# Fitting a minibinder to Endonuclease I

A phenylalanine on one strand of Endonuclease I, the target, meets two helices of a 66-residue minibinder. Around it lie hydrophobic, polar and charged side chains.

Target sequence: MEAYDAIKSILPRGAIIEYEPEKLKYVISYEYKPDFVVTLKDGRKIYIETKGAGRQFDDAVRRKMVAVKDQHPDKDIRIIFYRDADFGRRKKNGLKTRQSDWASKVGFPFTIREYKEDWFN

Starting binder: NMTEEEKEMQELKYNTARQFARFLVKQGNLEGAISILEQYLDNPENPVEEYKQKAKEFLEEVKALQ

The predicted pose of the binder on its target:
């Protein structure tokens, strides 16, 4: 590597150069805005996210939803899907992951198209 | 122009607001119903004028029940 050799040739005596010597962690904060916040008569809040398919449910969207859930475990976040669509790459069994399978695995209460009346009890 | 997926999302957002507001009215929670409709109308991600007009009309109906 010519750049590495060039830097080595000009270093002060006793200095060292390392390839990938350490990592510096940094954080950028973002805000999540749910589609709806339902405030029940008793003051409890339910946070409702609606989700479509395709680009509306890409890897970045899914990572964001998981991050929000993990960082706000005290918030009741639920999802309403337009349909139970397939997404991502085919698994070993030849099938794609369904949105309902993903929501169940992550732990999001969800429905397809319709709300559940008992969500508001 | 919206894609098919975007149209689906807009339909879902409106239908969710409508269904929640209808159920909250049925429960006697008029403040909750008003809140949901206002959240829908105040969200710039909800640009579809037909849905916004329907939500405004429903909001006025709910306010009249107070």
């Amino acid at each position: 590597m010519e750049a590495y050799d060039a830097i080595k040739s000009i270093l002060p005596r006793g200095a060292i150069i390392e390839y990938e010597p350490e990592k510096l962690k940094y954080v950028i904060s973002y805000e999540y805005k749910p589609d709806f916040v339902v405030t029940l008569k008793d003051g409890r809040k339910i946070y409702i996210e609606t989700k479509g398919a395709g680009r509306q449910f890409d890897d970045a969207v899914r990572r964001k939803m998981v991050a929000v859930k993990d960082q706000h475990p005290d918030k009741d976040i639920r999802i309403i899907f337009y349909r139970d669509a397939d997404f991502g790459r085919r698994k070993k069994n030849g099938l794609k992951t369904r949105q309902s399978d993903w929501a169940s695995k992550v732990g999001f209460p969800f429905t397809i198209r319709e709300y559940k009346e008992d969500w508001f009890n | 122009n919206m894609t098919e997926e975007e149209k689906e999302m807009q339909e879902l957002k409106y239908n969710t607001a409508r269904q929640f507001a209808r159920f909250l009215v049925k429960q006697g929670n008029l403040e909750g119903a008003i809140s949901i409709l206002e959240q829908y109308l105040d969200n710039p991600e909800n640009p579809v004028e037909e849905y916004k007009q329907k939500a405004k009309e429903f909001l006025e109906e709910v306010k009249a029940l107070q």

All structures and binding outcomes here are predictions, with no affinity measurements behind them. Each mutant carries swaps in the binder and is compared with the incumbent, the best design so far, initially the starting binder.

## 1. E5T/K13S

What do two small hydroxyl side chains do in helix 1?

Result: The pair is predicted to be harmless, and the incumbent stays. Thr5 rests on target Gln56, which Glu5 only grazed. Ser13 gives up the lysine's salt bridge to target Asp35, suggesting that this bridge is dispensable.

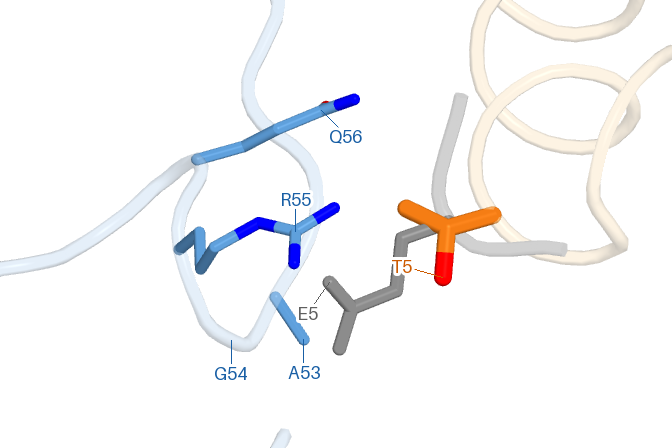
E5T beside target Ala53, Gly54, Arg55 and Gln56, with the old side chain gray, the new one orange and target residues blue. Here and below, any dashes link polar atoms that lie close in one sampled model; some don't hold up in repeat predictions, and the text doesn't count them.

## 2. E5F/Y40D

What if helix 1 gains a ring and helix 2 loses one?

Result: Predicted binding is much weaker, and no reliable complex emerges. Tyr40 lay against target Phe36, where a charged aspartate would plausibly fit poorly. The bulky Phe5 could also be responsible.

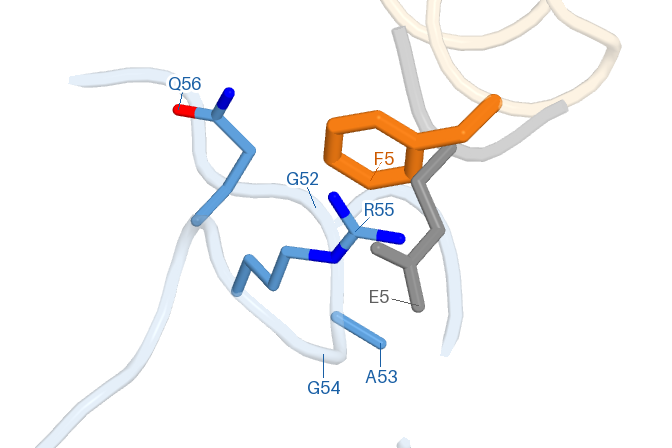
E5F beside the target stretch from Gly52 to Gln56.

## 3. L12V/T16S/Y40V

What happens when three side chains shrink?

Result: The trio is predicted to be very harmful. Val12 keeps target Thr50 and Tyr82 but loses leucine's reach to Ile80 and Phe81. Ser16 only skims target Phe36 and Thr50, while Val40 still meets Phe36. Thinner hydrophobic packing is the likely cost.

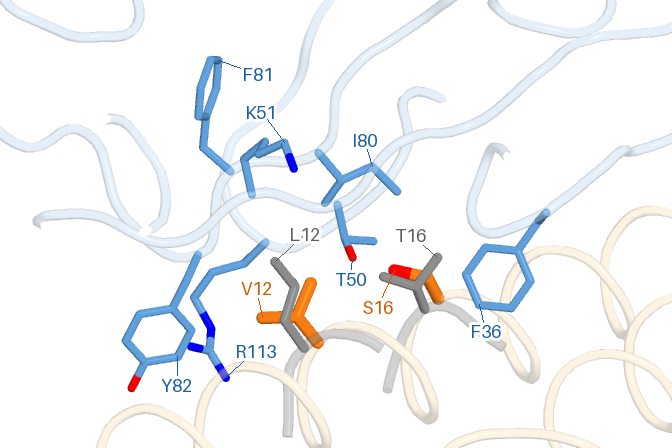
L12V and T16S with target Phe36, Thr50, Ile80, Phe81 and Tyr82.

## 4. L12F/Q39K

How does a ring in helix 1 fare alongside a lysine in helix 2?

Result: Predicted binding is far weaker. Phe12 keeps leucine's partners and adds target Arg113, but binder Glu8 loses its salt bridge to Arg83 and binder Glu11 leaves Tyr82, perhaps displaced by the ring. Lys39 also forfeits glutamine's hydrogen bond to the target Val37 backbone.

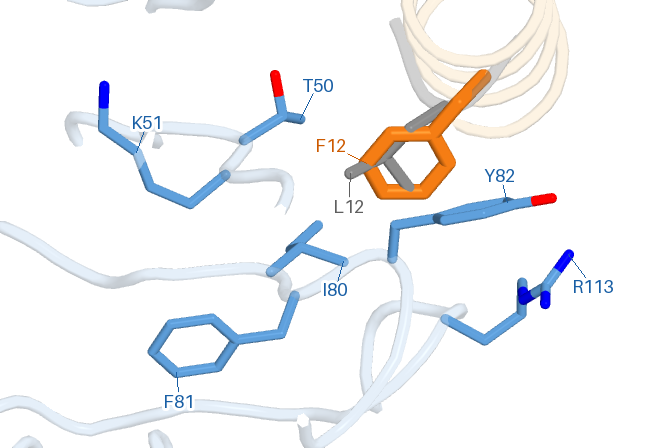
L12F among target Thr50, Ile80, Phe81, Tyr82 and Arg113.

## 5. E11L/T16W/F20L

What comes of rearranging bulk along helix 1?

Result: These swaps are predicted to be harmful. Leu11 drops glutamate's bonds to target Tyr82 and Arg113. Trp16 hydrogen-bonds to the Arg113 backbone but leaves Phe36. Leu20 keeps target Tyr115 and Phe120 while losing Val38, Ile48 and Ile80, so it appears to underfill this hydrophobic patch.

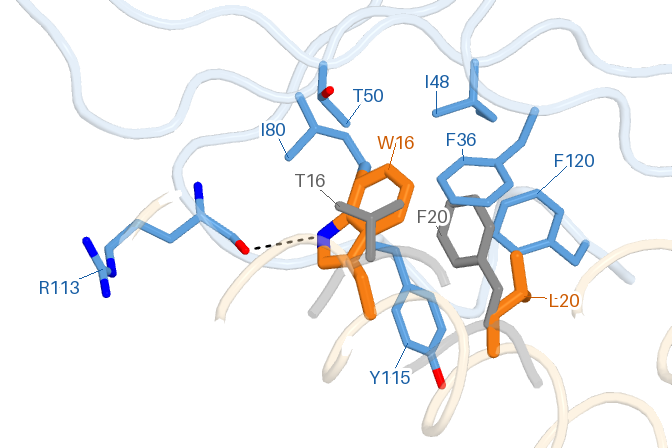
T16W and F20L with target Phe36, Ile48, Ile80, Arg113, Tyr115 and Phe120.

## 6. E8L/A17R

What if helix 1 trades an acid for a base elsewhere?

Result: Much weaker binding is predicted, with no dependable placement of the binder. Leucine cannot form Glu8's salt bridge to target Arg83, and arginine may crowd the spot where little Ala17 met target Phe36.

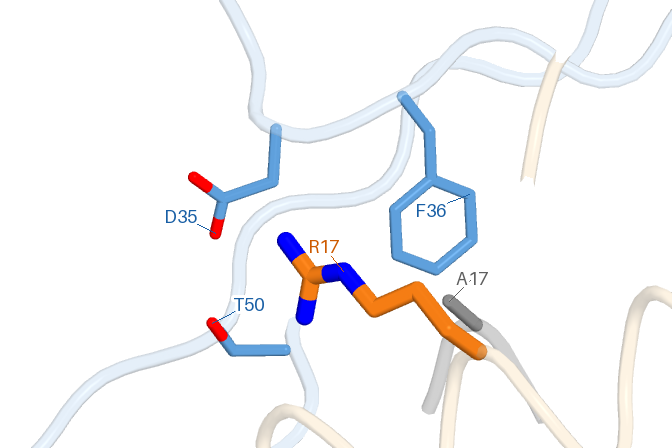
A17R near target Asp35, Phe36 and Thr50.

## 7. E11Q/L12F/L24A

How does Phe12 do with different companions?

Result: This mutant is predicted to be very harmful. Gln11 loses target Tyr82 and Arg113, and Ala24 falls short of Val38. As in mutant 4, binder Glu8 parts from target Arg83, which casts suspicion on the shared Phe12 without isolating it.

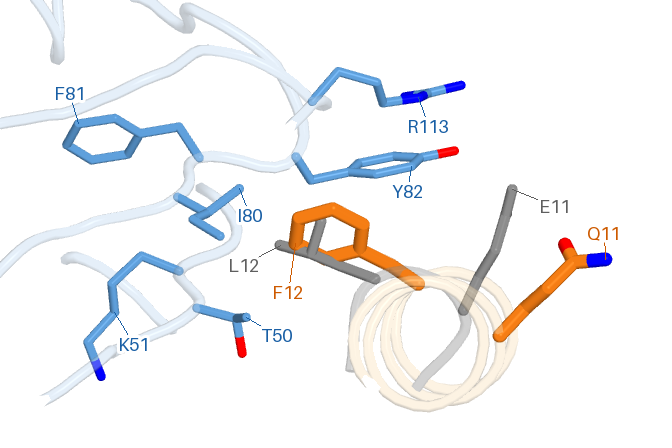
L12F and E11Q near target Thr50, Ile80, Tyr82 and Arg113.

## 8. K13I/Q39I

What does an isoleucine in each helix do?

Result: Predicted binding is far weaker, and the model finds no convincing complex. Isoleucine's side chain can bond neither to target Asp35 nor to the Val37 backbone. Since mutant 1 tolerates losing the Asp35 bridge, the loss of Gln39 or isoleucine's branched, greasy shape seems the likelier cause.

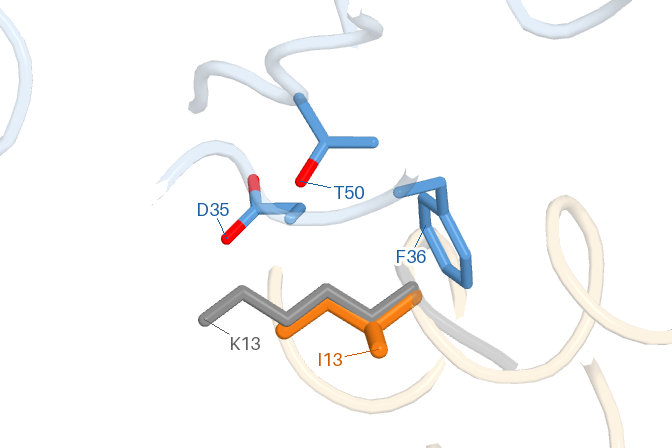
K13I near target Asp35, Phe36 and Thr50.

## 9. K13Q/N29L

What about an amide in helix 1 and a leucine in the following loop?

Result: Predicted binding is essentially unchanged, so the starting binder remains the incumbent. Gln13 replaces the salt bridge with hydrogen bonds to target Asp35 and Thr50, apparently a fair exchange. Leu29 leans on target Lys41 as asparagine did.

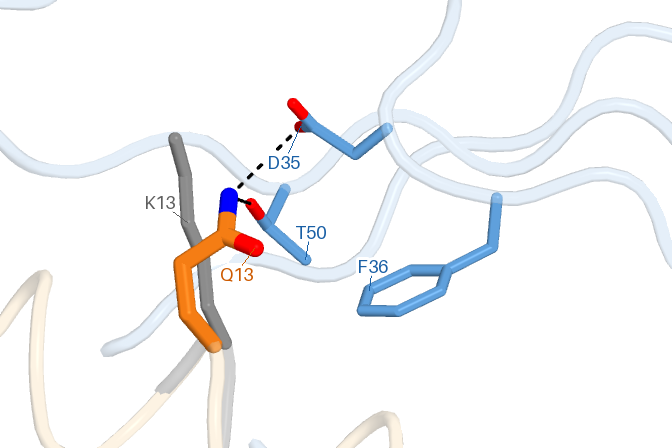
K13Q beside target Asp35, Phe36 and Thr50.

## 10. E4R/F23R/I36V

What follows from two arginines in helix 1 and a valine in helix 2?

Result: Predicted binding is stronger, and this mutant becomes the incumbent. Arg23 retains phenylalanine's packing on target Tyr115 and Phe120, and its charge may suit nearby Glu117. Val36 keeps target Phe36 but releases Val38, while position 4 still makes no lasting contact. Binder Gln19 gains a hydrogen bond to the target Tyr115 backbone, but mutant 9 has that too, so the contacts do not fully explain the gain.

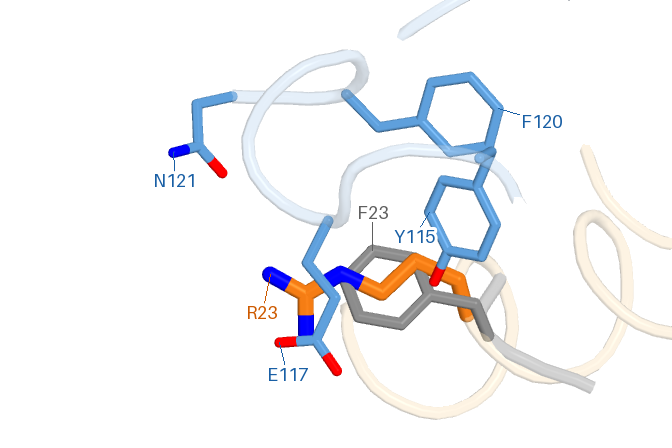
F23R with target Tyr115, Glu117, Phe120 and Asn121.

## 11. M9L/N29D

What do leucine in helix 1 and aspartate in the loop do to the new incumbent?

Result: The pair is predicted to be helpful and is carried forward. Leu9 keeps methionine's contacts with target Thr50, Lys51 and Gln56, though not Gly52, and may steady the helix. Asp29 loses asparagine's hold on the target Thr39 backbone and Lys41. Binder Lys13, Phe20 and Arg23 gain contacts with target Thr50, Trp119 and Glu117, respectively. The binder may sit more snugly, but neither swap can be credited alone.

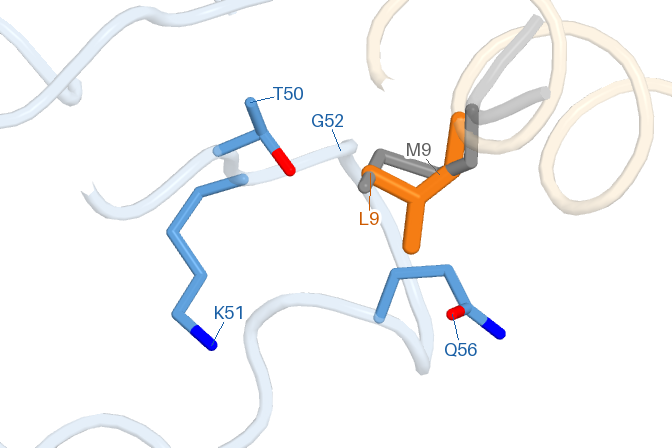
M9L beside target Thr50, Lys51, Gly52 and Gln56.

## 12. E5D/L24F/Q27E

How do swaps toward both ends of helix 1 fare?

Result: They are predicted to be harmless, leaving mutant 11 the incumbent. Asp5 adds a salt bridge to target Arg83, Phe24 covers Val38 and Phe120 as leucine did, and Glu27 settles against Lys41. The extra contacts bring no evident benefit.

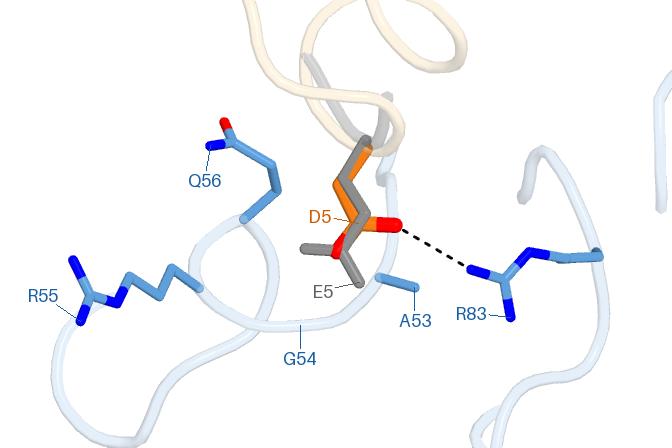
E5D with target Ala53, Gln56 and Arg83.

## 13. E5D/D42S

What if Asp5 is paired with a serine in helix 2?

Result: Predicted binding holds level, and the incumbent stands. Asp5 again bridges to target Arg83, while Ser42 brushes Lys33, which aspartate did not engage. The bridge may add little because binder Glu8 already pairs with that arginine.

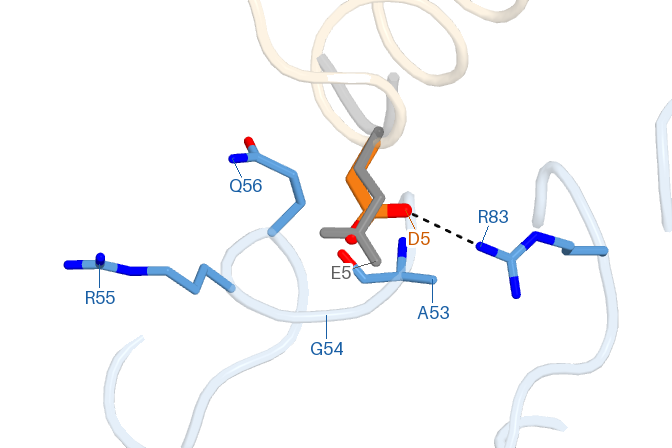
E5D near target Ala53, Arg55 and Arg83.

## 14. R23L/Q27M/Q39Y

What happens when three polar side chains become more hydrophobic?

Result: The combination is predicted to be very harmful. Leu23 keeps target Tyr115 and Phe120 but lacks the incumbent's salt bridge to Glu117. Met27 remains marginal. Tyr39 abandons target Phe36 and the Val37 backbone for Lys33 and the Pro34 backbone, which apparently fails to compensate.

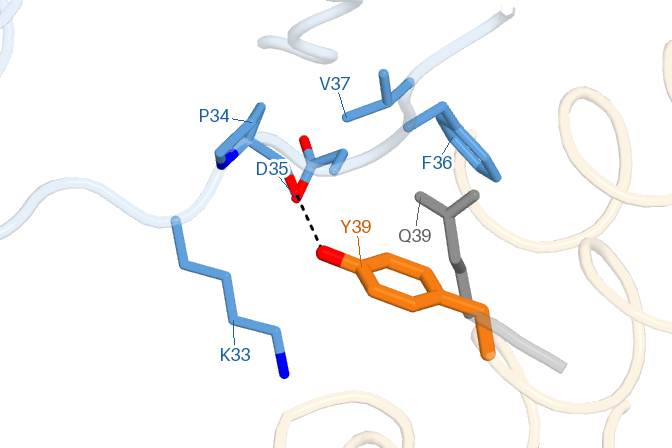
Q39Y along the target stretch from Lys33 to Val37.

## 15. E8I/Q39A

What does a nonpolar swap in each helix do?

Result: Predicted binding is much weaker, with no trustworthy arrangement of the partners. The new side chains cannot reproduce Glu8's bridge to target Arg83 or Gln39's bond to the Val37 backbone. Either loss could matter.

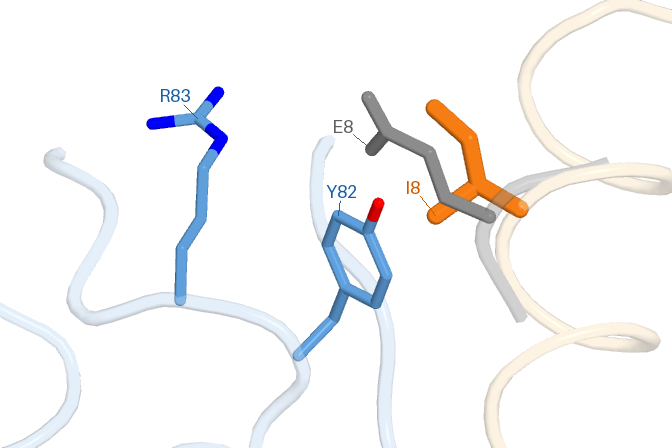
E8I beside target Tyr82 and Arg83.

## 16. K13R/F20I

How do arginine and isoleucine serve in mid-helix 1?

Result: Weaker binding is predicted. Arg13 preserves lysine's bonds to target Asp35 and Thr50. Ile20 retains only target Phe120, losing Val38, Ile48, Ile80, Tyr115 and Trp119, so the missing ring is the probable cause.

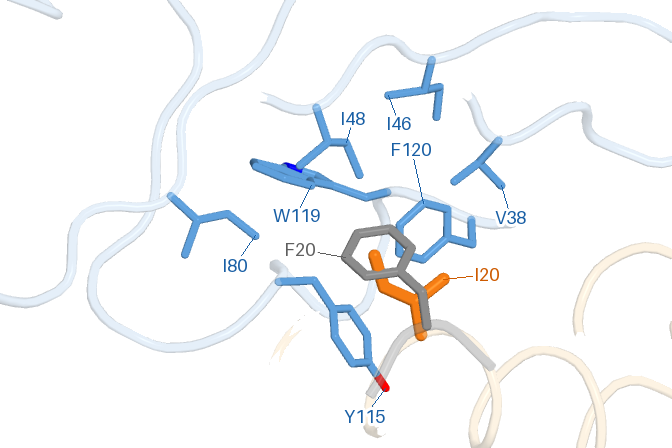
F20I among target Val38, Ile48, Ile80, Tyr115, Trp119 and Phe120.

## The final design

Mutant 11 is the overall best. It carries E4R/M9L/F23R/N29D/I36V, and its predicted binding is far stronger than the starting binder's, with a confidently modelled interface.

Final binder: NMTREEKELQELKYNTARQFARRLVKQGDLEGAISVLEQYLDNPENPVEEYKQKAKEFLEEVKALQ

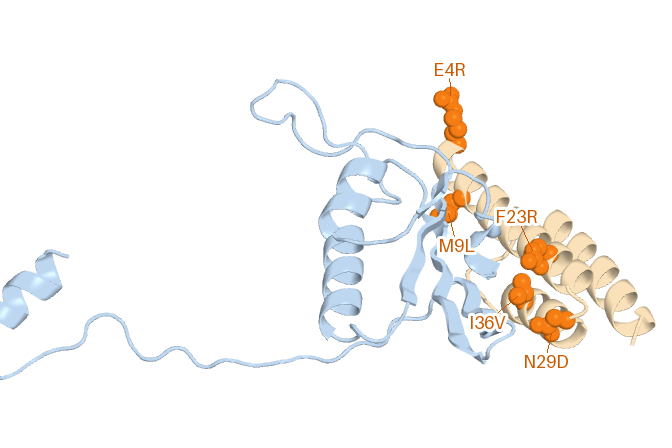
The final complex, with the target pale blue, the binder pale orange and side chains that differ from the start as orange spheres.

## What this target wants

Because swaps always come in groups, preferences at single positions are inferences. The predictions favor a well-fitted hydrophobic core: binder Leu12 against target Thr50, Ile80, Phe81 and Tyr82, and binder Phe20 across the patch from Val38 and Ile48 to Tyr115 and Phe120. Binder Thr16, Ala17, Val36 and Tyr40 surround target Phe36.

Around that core, they favor polar partners: binder Glu8 for target Arg83, Glu11 for Tyr82, Gln19 for the Arg113 and Tyr115 backbones, Arg23 for Glu117, and Gln39 for the Val37 backbone. Binder position 5 accepts threonine or aspartate, 13 serine or glutamine, and 9 and 24 suit sizeable hydrophobic side chains.

The predictions argue against resizing binder Leu12, removing the rings of Phe20 or Tyr40, making Glu8 nonpolar, or replacing Glu11 or Gln39.